Nanobody mutants against a dinitrogenase iron-molybdenum cofactor biosynthesis domain

The target was a dinitrogenase iron-molybdenum cofactor biosynthesis domain-containing protein from Nautiliaceae.

Target sequence: MKIVITSNGEFIGSKFCPHFEECKYLIVYDTKTKLYGARKSPSFNTKNILTLTKFLKQIYIKNIITGKKINDKFFKVFIPTKKDITVEEAIIDFLESYNF

Starting nanobody, numbered sequentially along the chain: QVQLVESGGGLVQPGGSLRLSCVASGFTLSESSGAAMGWFRQAPGKEREGLSRIGLRRGGRTSYSDSVKGRFTISRDNAKNTVYLQMNSLKPEDTAVYYCARLDYFKSPGGGYDYWGQGTQVTVSS

In silico complex, binder last:
Amino acid sequence: MKIVITSNGEFIGSKFCPHFEECKYLIVYDTKTKLYGARKSPSFNTKNILTLTKFLKQIYIKNIITGKKINDKFFKVFIPTKKDITVEEAIIDFLESYNF
Amino acid sequence: QVQLVESGGGLVQPGGSLRLSCVASGFTLSESSGAAMGWFRQAPGKEREGLSRIGLRRGGRTSYSDSVKGRFTISRDNAKNTVYLQMNSLKPEDTAVYYCARLDYFKSPGGGYDYWGQGTQVTVSS
């Protein structure tokens, strides 16, 4: 399963960004391979939520870890219990909430 | 070298209780924030069944399979480097070998548990 985490930096040790369309980076994590990659968010400069949601649909990412709900049935959003955390901590929080 | 050693199994009457222990060596539970510990069981002729999981980070979540939810409780004691499974209201169908295992969310390619204990036998019978 591939998930996207909104981030201030390119690494899983970077700060989690709770501001969905305003984040600088997207971390893409694959729960099966445990590999991740980073890319600059297409919405960083414009802060346009539709730019980001269109992009995520194009790459077929349904699972998002960010700080707010997204009004779009395509997505499943996980909001971490704490916001002052790393991307890694946000991923762990999600994985612990996920069923066996 | 990572090792997991289960203990606390035995013979118990239906309705009884047991507490299983899983002592870890070769790593420290409290320093393993990217990991979790799980309990599994396997009865003869059956597939291995996942029962419970506890996250090792501070405030790590616990989770349970439907077959044991409400009867079993997973916990840990960081000072003893030990994970527990408290088993209450035991039934004959709980008879199995019980295993603890470690999952590293970021280091175990393929997403599986990468270290397993030898198992401890639990028998629920009159």
């Amino acid at each position: 399963m591939k998930i996207v985490i909104t981030s201030n930096g390119e690494f899983i040790g970077s700060k989690f960004c709770p501001h969905f369309e305003e984040c600088k980076y997207l971390i893409v994590y694959d729960t099966k391979t445990k590999l991740y990659g980073a890319r600059k968010s297409p919405s960083f400069n414009t802060k346009n939520i539709l730019t980001l949601t269109k992009f995520l649909k194009q790459i077929y990412i349904k699972n998002i870890i960010t700080g707010k709900k997204i009004n779009d049935k395509f997505f499943k959003v996980f909001i971490p219990t704490k916001k002052d955390i790393t991307v890694e901590e946000a991923i762990i929080d999600f994985l612990e909430s996920y069923n066996f | 070298q990572v090792q997991l050693v289960e203990s606390g199994g035995g013979l118990v009457q239906p309705g009884g209780s047991l507490r299983l222990s899983c002592v870890a060596s070769g790593f420290t539970l409290s320093e393993s924030s990217g990991a979790a510990m799980g309990w599994f069981r396997q009865a003869p002729g059956k597939e291995r069944e996942g029962l419970s999981r506890i996250g090792l980070r501070r405030g790590g979540r616990t989770s349970y399979s439907d077959s044991v939810k409400g009867r079993f409780t997973i916990s840990r004691d960081n000072a003893k480097n030990t994970v527990y499974l408290q088993m209450n209201s035991l039934k004959p169908e709980d008879t199995a070998v019980y295993y603890c295992a470690r999952l590293d969310y970021f280091k175990s390619p393929g997403g599986g548990y990468d270290y397993w204990g030898q198992g401890t036998q639990v028998t629920v019978s009159s």

All structures and binding outcomes described here were predicted by computer, and none was measured.

The first mutant, G34S in CDR1, ranked better than the starting design. The binder's Gly34 had only grazed target Ile92, and serine did the same, so the contacts did not explain the gain. Serine allows fewer backbone conformations than glycine and may have steadied the loop. This mutant became the baseline, the design on which further mutations were made and judged.

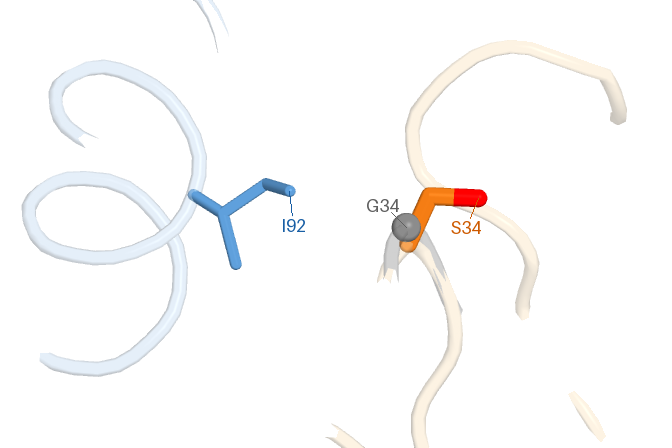
G34S beside target Ile92, with the old residue in gray, the new one in orange and the target in blue. In every panel, a dashed line is a polar contact in that particular model; some don't hold up in repeat predictions, and the text doesn't count them.

Next door in CDR1, S33T was predicted to be harmless, though it brought no gain. Both serine and threonine made only glancing contact with target Ile92, suggesting that the added methyl group had little to do at this edge of the interface. The baseline kept Ser33.

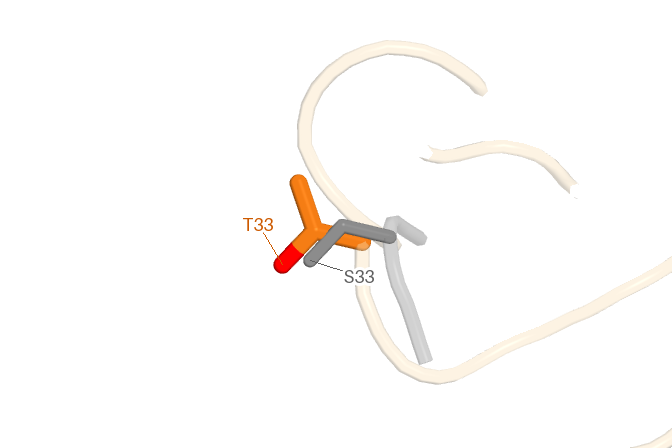
S33T, with no target residue near enough to be drawn.

The combination of R61K in CDR2 with F106V and P109E in CDR3 ranked worse. The binder's Phe106 had nestled among target Ile12, Tyr29, Glu88, Ile91 and Ile92, whereas valine reached only Glu88 and Ile92. Lys61 preserved the salt bridge to target Asp93 and the contacts with Glu96, but lost the hydrogen bond to the Asp93 backbone and the packing against Ser97. Glu109 gave up proline's faint contact with target Lys32 and Lys34. Although binder Tyr105 gained packing against target Ile92, the mutant was dropped. Poorer filling of the largely hydrophobic patch under Phe106 was a plausible cause, but was not isolated.

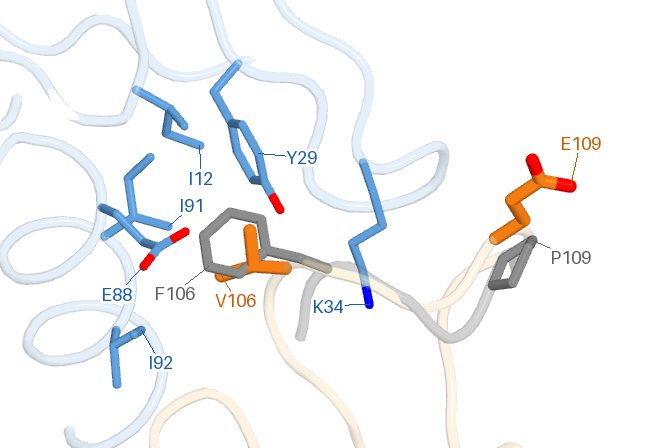
F106V and P109E with target Ile12, Tyr29, Lys34, Glu88, Ile91 and Ile92.

Together, R61N, F106L and S108D were predicted to be severely damaging. The nanobody could not be placed reliably on the target, so no new contacts could be assigned. Asparagine lacked the charge that had paired Arg61 with target Asp93, leucine lacked the broad ring of Phe106, and aspartate added a charge where the Ser108 backbone had bonded to target Lys34. Any of these might have contributed, and none was kept.

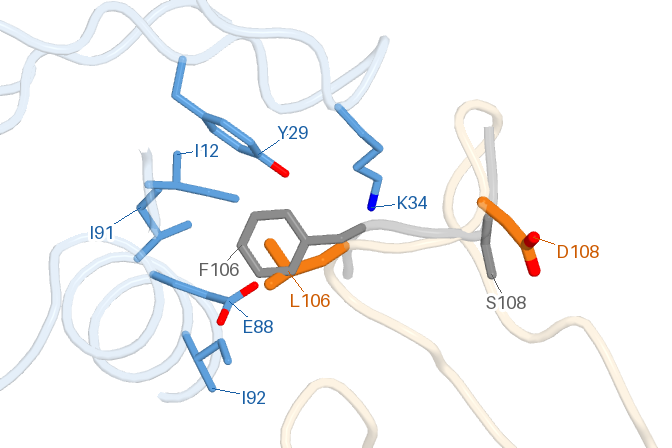
F106L and S108D with target Ile12, Tyr29, Lys34, Glu88, Ile91 and Ile92.

For G111N in CDR3, the predicted effect was neutral. Glycine had brushed target Lys32 and Lys34, while asparagine found no lasting partner. The backbone hydrogen bond from binder Ser108 to target Lys34 also disappeared, which suggested that this bond was dispensable here. The baseline did not change.

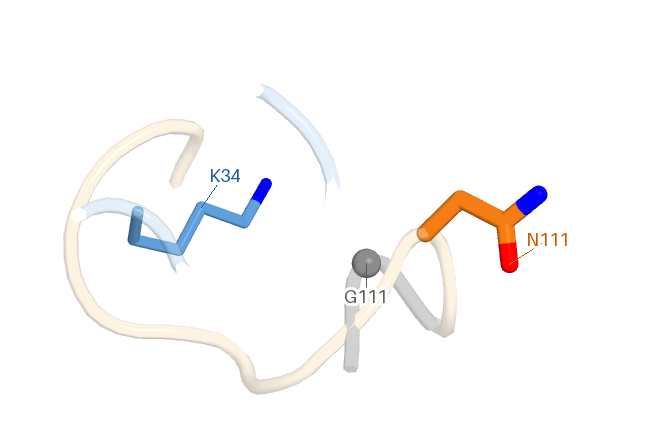
G111N near target Lys34.

R57L in CDR2 was expected to reduce affinity greatly. The binder's Arg57 had lain along a target helix, against Ile92, Asp93 and Glu96, forming salt bridges with both acids. Leucine packed against target Glu89 and Ile92, and binder Tyr105 also gained contact with Ile92, but both bridges were gone. Nonpolar contact apparently could not replace charge pairing on this acidic surface, and arginine stayed.

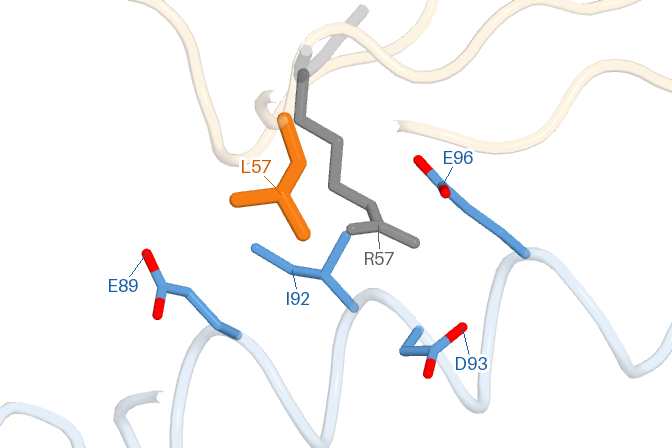
R57L with target Glu89, Ile92, Asp93 and Glu96.

A mutant carrying R53K in CDR2 and S108T and G110A in CDR3 ranked worse. Lys53 still rested against target Phe100, although its hydrogen bond went to the backbone of target Tyr98 instead of Glu96. Thr108 lost the backbone hydrogen bond to target Lys34, and Ala110 lost the main-chain pairing with target Lys32. Since the Ser108 bond had been lost without cost under G111N, its loss alone seemed an unlikely explanation. The three mutations were set aside with their separate effects unknown.

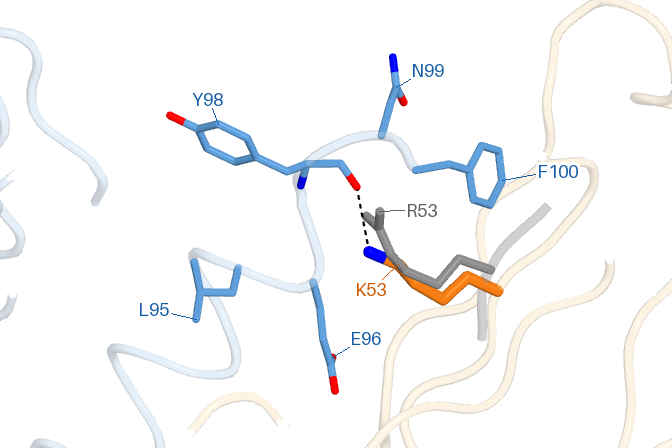
R53K with target Leu95, Glu96, Tyr98, Asn99 and Phe100.

S33T, R61F and G112P, one in each CDR, were jointly predicted to be advantageous. Phe61 retained the packing and backbone hydrogen bond with target Glu96, while surrendering arginine's contacts with Asp93 and Ser97, including the salt bridge. Binder Thr33 still only skimmed target Ile92, and Pro112, like the glycine before it, had no persistent contact.

The gains lay elsewhere. Binder Ser34 formed a hydrogen bond to target Glu88, and binder Tyr105 both packed against target Ile92 and hydrogen-bonded to Glu96. Meanwhile, Arg57 lost its packing against target Glu96, and Ser108 its bond to target Lys34. The loops may have settled into a better overall fit, though no single mutation could be credited. All three entered the baseline.

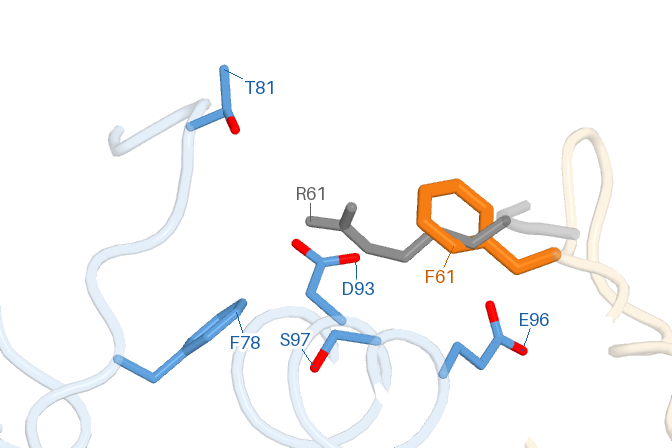
R61F with target Phe78, Thr81, Asp93, Glu96 and Ser97.

G111N was tried again on this new baseline and was predicted to be helpful. Neither glycine nor asparagine held a steady contact with the target. Elsewhere, the binder lost the hydrogen bond from Arg53 to the target Tyr98 backbone, the packing of Lys107 against target Leu35, and the salt bridge from Asp114 to target Lys34. These changes did not account for the improvement. An effect on loop shape beside the new Pro112 might explain why the same mutation had earlier been neutral. Asn111 was carried forward.

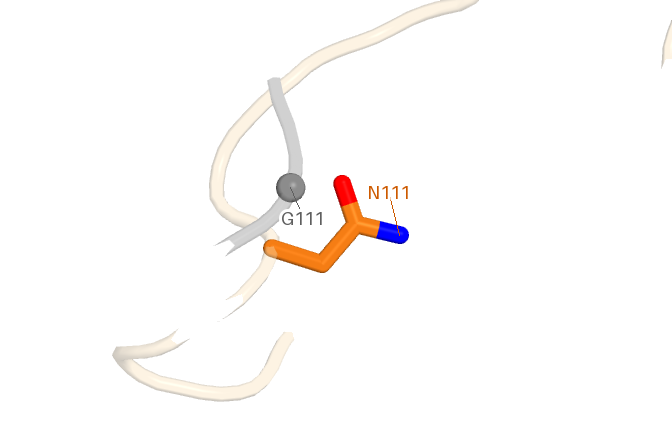
G111N, with no target residue close enough to appear.

The predicted effect of T33E, R57K and F106L together was strongly negative. No dependable binding arrangement emerged, leaving only chemical inference. Glutamate at binder position 33 put a negative charge near an already acidic target helix. Lysine kept the charge of Arg57 but not the guanidinium group that had engaged target Asp93 and Glu96, and leucine removed the ring of Phe106 from its hydrophobic patch. Both mutants containing F106L had failed to settle on the target, but each carried other mutations. The baseline stood.

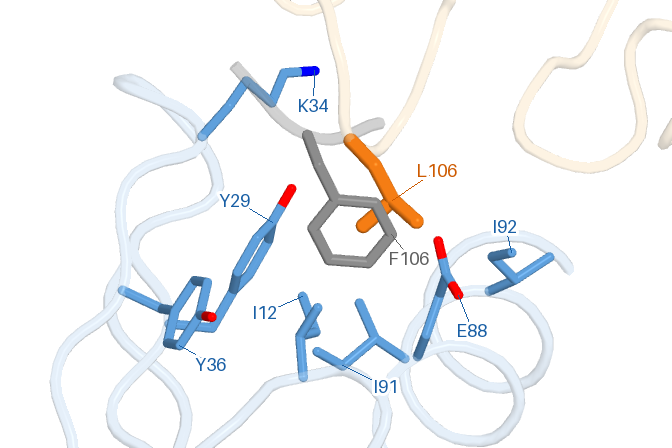
F106L with target Ile12, Tyr29, Lys34, Tyr36, Glu88, Ile91 and Ile92.

With S34N, R57N and F61N, the nanobody ranked far worse. Binder Asn34 lost serine's hydrogen bond to target Glu88. Asn57 offered a hydrogen bond to target Glu96 in place of arginine's salt bridges and its packing against Ile92, while Asn61 still lay against Glu96. Binder Arg53 regained its bond to the target Tyr98 backbone. The result agreed with R57L in pointing to a need for positive charge at position 57, although the other mutations may have shared the cost. None was retained.

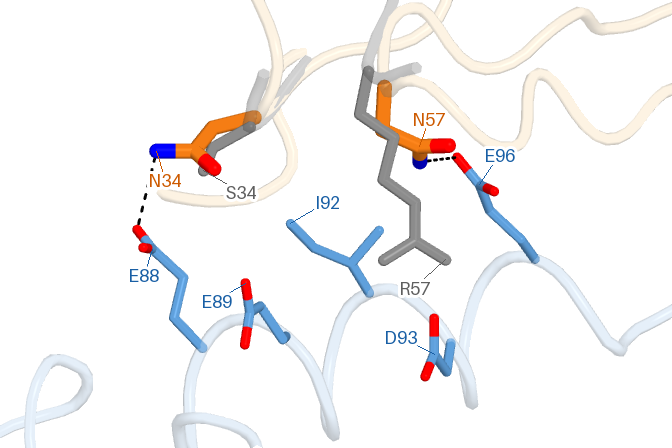
R57N and S34N with target Glu88, Glu89, Ile92, Asp93 and Glu96.

S34V alone was predicted to be harmful. Valine packed against target Glu88 and Ile92 but had no hydroxyl to hydrogen-bond with Glu88. New hydrogen bonds from binder Arg53 to the backbones of target Leu95 and Tyr98, and from the Phe61 backbone to target Glu96, did not compensate. A small polar group seemed to suit this site better than a branched hydrocarbon, and serine remained.

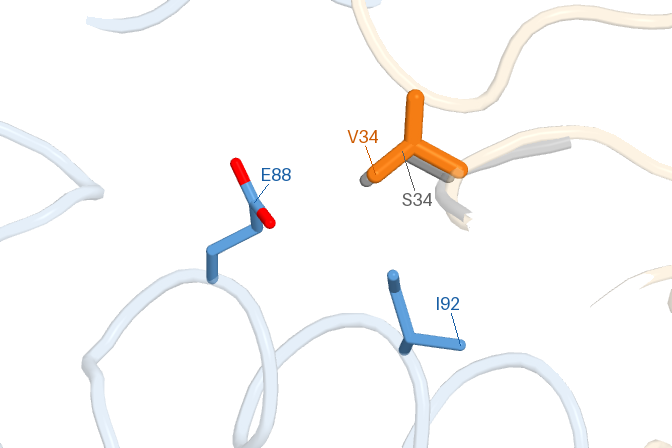
S34V beside target Glu88 and Ile92.

The set S34I, F61H and S108L was expected to reduce affinity sharply. Like valine, isoleucine traded the hydrogen bond to target Glu88 for packing against Glu88 and Ile92. His61 stayed against target Glu96 and added a backbone hydrogen bond to it, while Leu108 lost serine's slight contact with target Leu35. In the binder framework, Phe40 gained contact with target Phe100, and Ser63 with target Asn99. By analogy with S34V, isoleucine probably contributed to the decline, but its share was uncertain. The mutant was discarded.

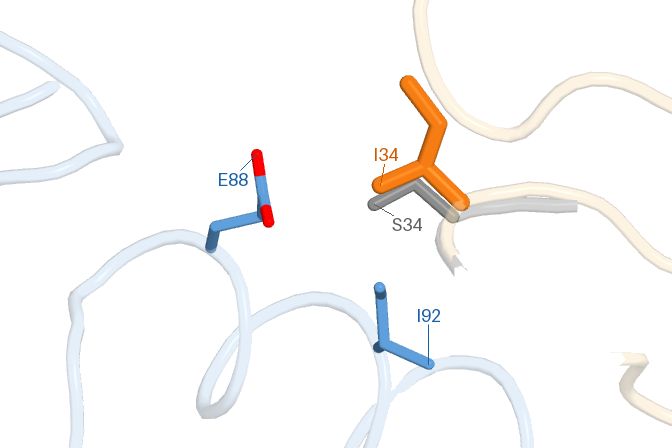
S34I beside target Glu88 and Ile92.

Combining S34N, R53A and R57N was predicted to be highly damaging. The nanobody adopted a different pose, in which Asn34 paired backbones with target Ala38, Ala53 grazed target Leu35, and Asn57 packed against target Tyr36 and bonded to its backbone. These positions had previously held target Glu88, Phe100, Ile92, Asp93 and Glu96. Removing both arginines along with the serine may have left too little to fix the original orientation. The baseline was unchanged.

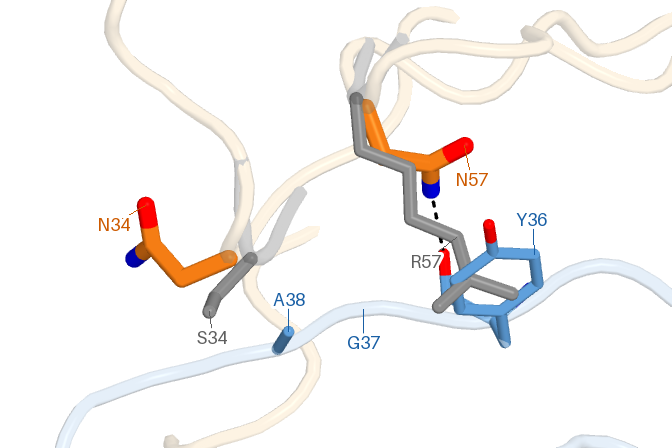
R57N and S34N with target Tyr36, Gly37 and Ala38, the old binder superimposed on the new pose.

Y105A in CDR3 ranked far worse. Alanine preserved the backbone hydrogen bond to target Tyr29, but lost tyrosine's packing against target Ile92, Leu95 and Glu96 and its hydrogen bond to Glu96. Binder Ser34 also lost its bond to target Glu88, and Ser63 its contact with target Phe100, while Arg53 and Phe61 gained hydrogen bonds to target Tyr98 and Glu96, respectively. This single mutation indicated that the tyrosine side chain mattered, perhaps both for covering the helix and for positioning other contacts. Tyr105 was kept.

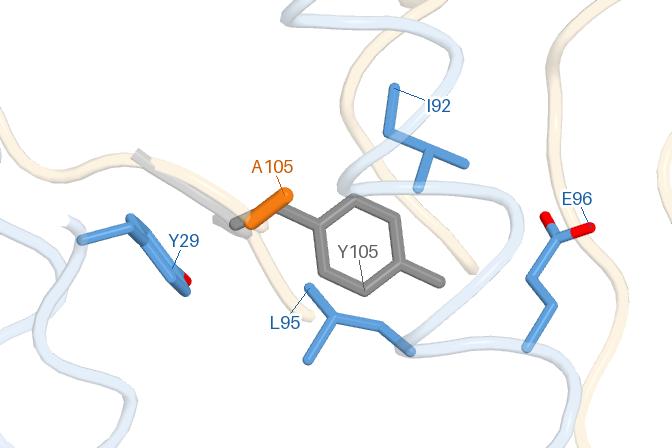
Y105A with target Tyr29, Ile92, Leu95 and Glu96.

R53V, R57K and P109F together had a strongly negative predicted effect. Val53 no longer reached target Phe100. Lys57 kept the packing against target Ile92 and the salt bridge to Asp93, but not the bridge to Glu96, while Phe109 rested against target Leu35 as proline had. The losses in CDR2 offered the likelier explanation, although their effects could not be separated, and the mutant was not adopted.

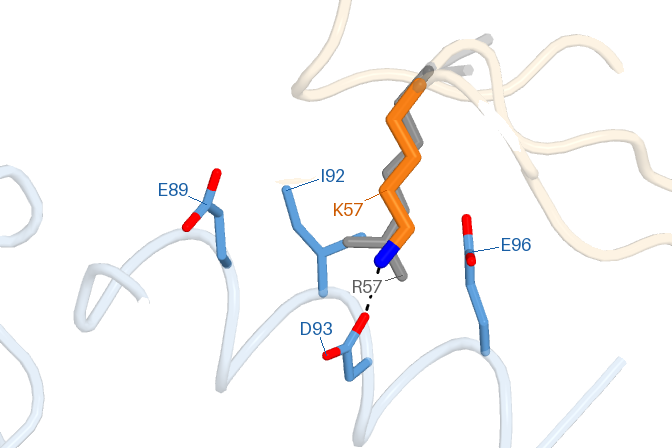
R57K with target Glu89, Ile92, Asp93 and Glu96.

The best design carried S33T, G34S, R61F, G111N and G112P. It ranked far better than the starting nanobody, and its interface was predicted with confidence.

Final sequence: QVQLVESGGGLVQPGGSLRLSCVASGFTLSESTSAAMGWFRQAPGKEREGLSRIGLRRGGFTSYSDSVKGRFTISRDNAKNTVYLQMNSLKPEDTAVYYCARLDYFKSPGNPYDYWGQGTQVTVSS

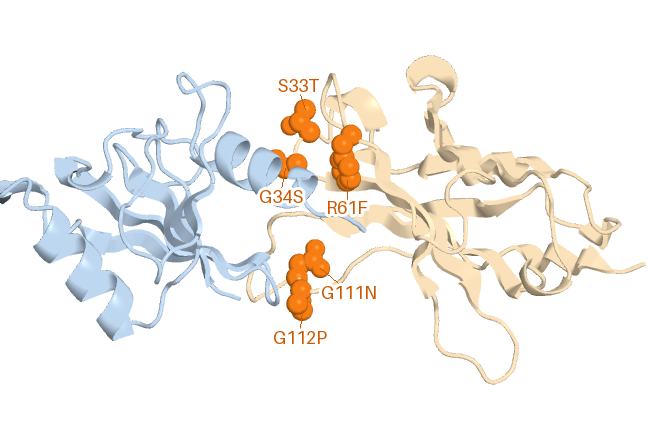
The whole final complex, with the target in pale blue, the binder in pale orange and the side chains that differ from the start as orange spheres.

The predictions favored a binder that met both the acidic and the hydrophobic parts of the target helix running from Glu88 to Glu96. In CDR3, this meant large aromatic side chains: Tyr105 across target Ile92, Leu95 and Glu96, and Phe106 on the patch formed by target Ile12, Tyr29, Ile91 and Ile92. In CDR2, it meant Arg57 bridging target Asp93 and Glu96, with the long side chain of Arg53 reaching target Phe100. In CDR1, the small, polar Ser34 suited target Glu88. Single mutations supported the preferences at binder positions 34, 57 and 105, whereas those at 53 and 106 rested on combinations.

Around this core, binder Lys107 and Pro109 held the target strand at Lys34 and Leu35, and Ser63 lay against target Phe100. Binder position 61 could do without its charge when phenylalanine packed against target Glu96, and Asn111 was favored only once Thr33, Phe61 and Pro112 were present. The predictions argued against bulkier residues at binder position 34, against replacing Arg53 or Arg57, and against shrinking either aromatic side chain at 105 and 106, even when new contacts appeared elsewhere.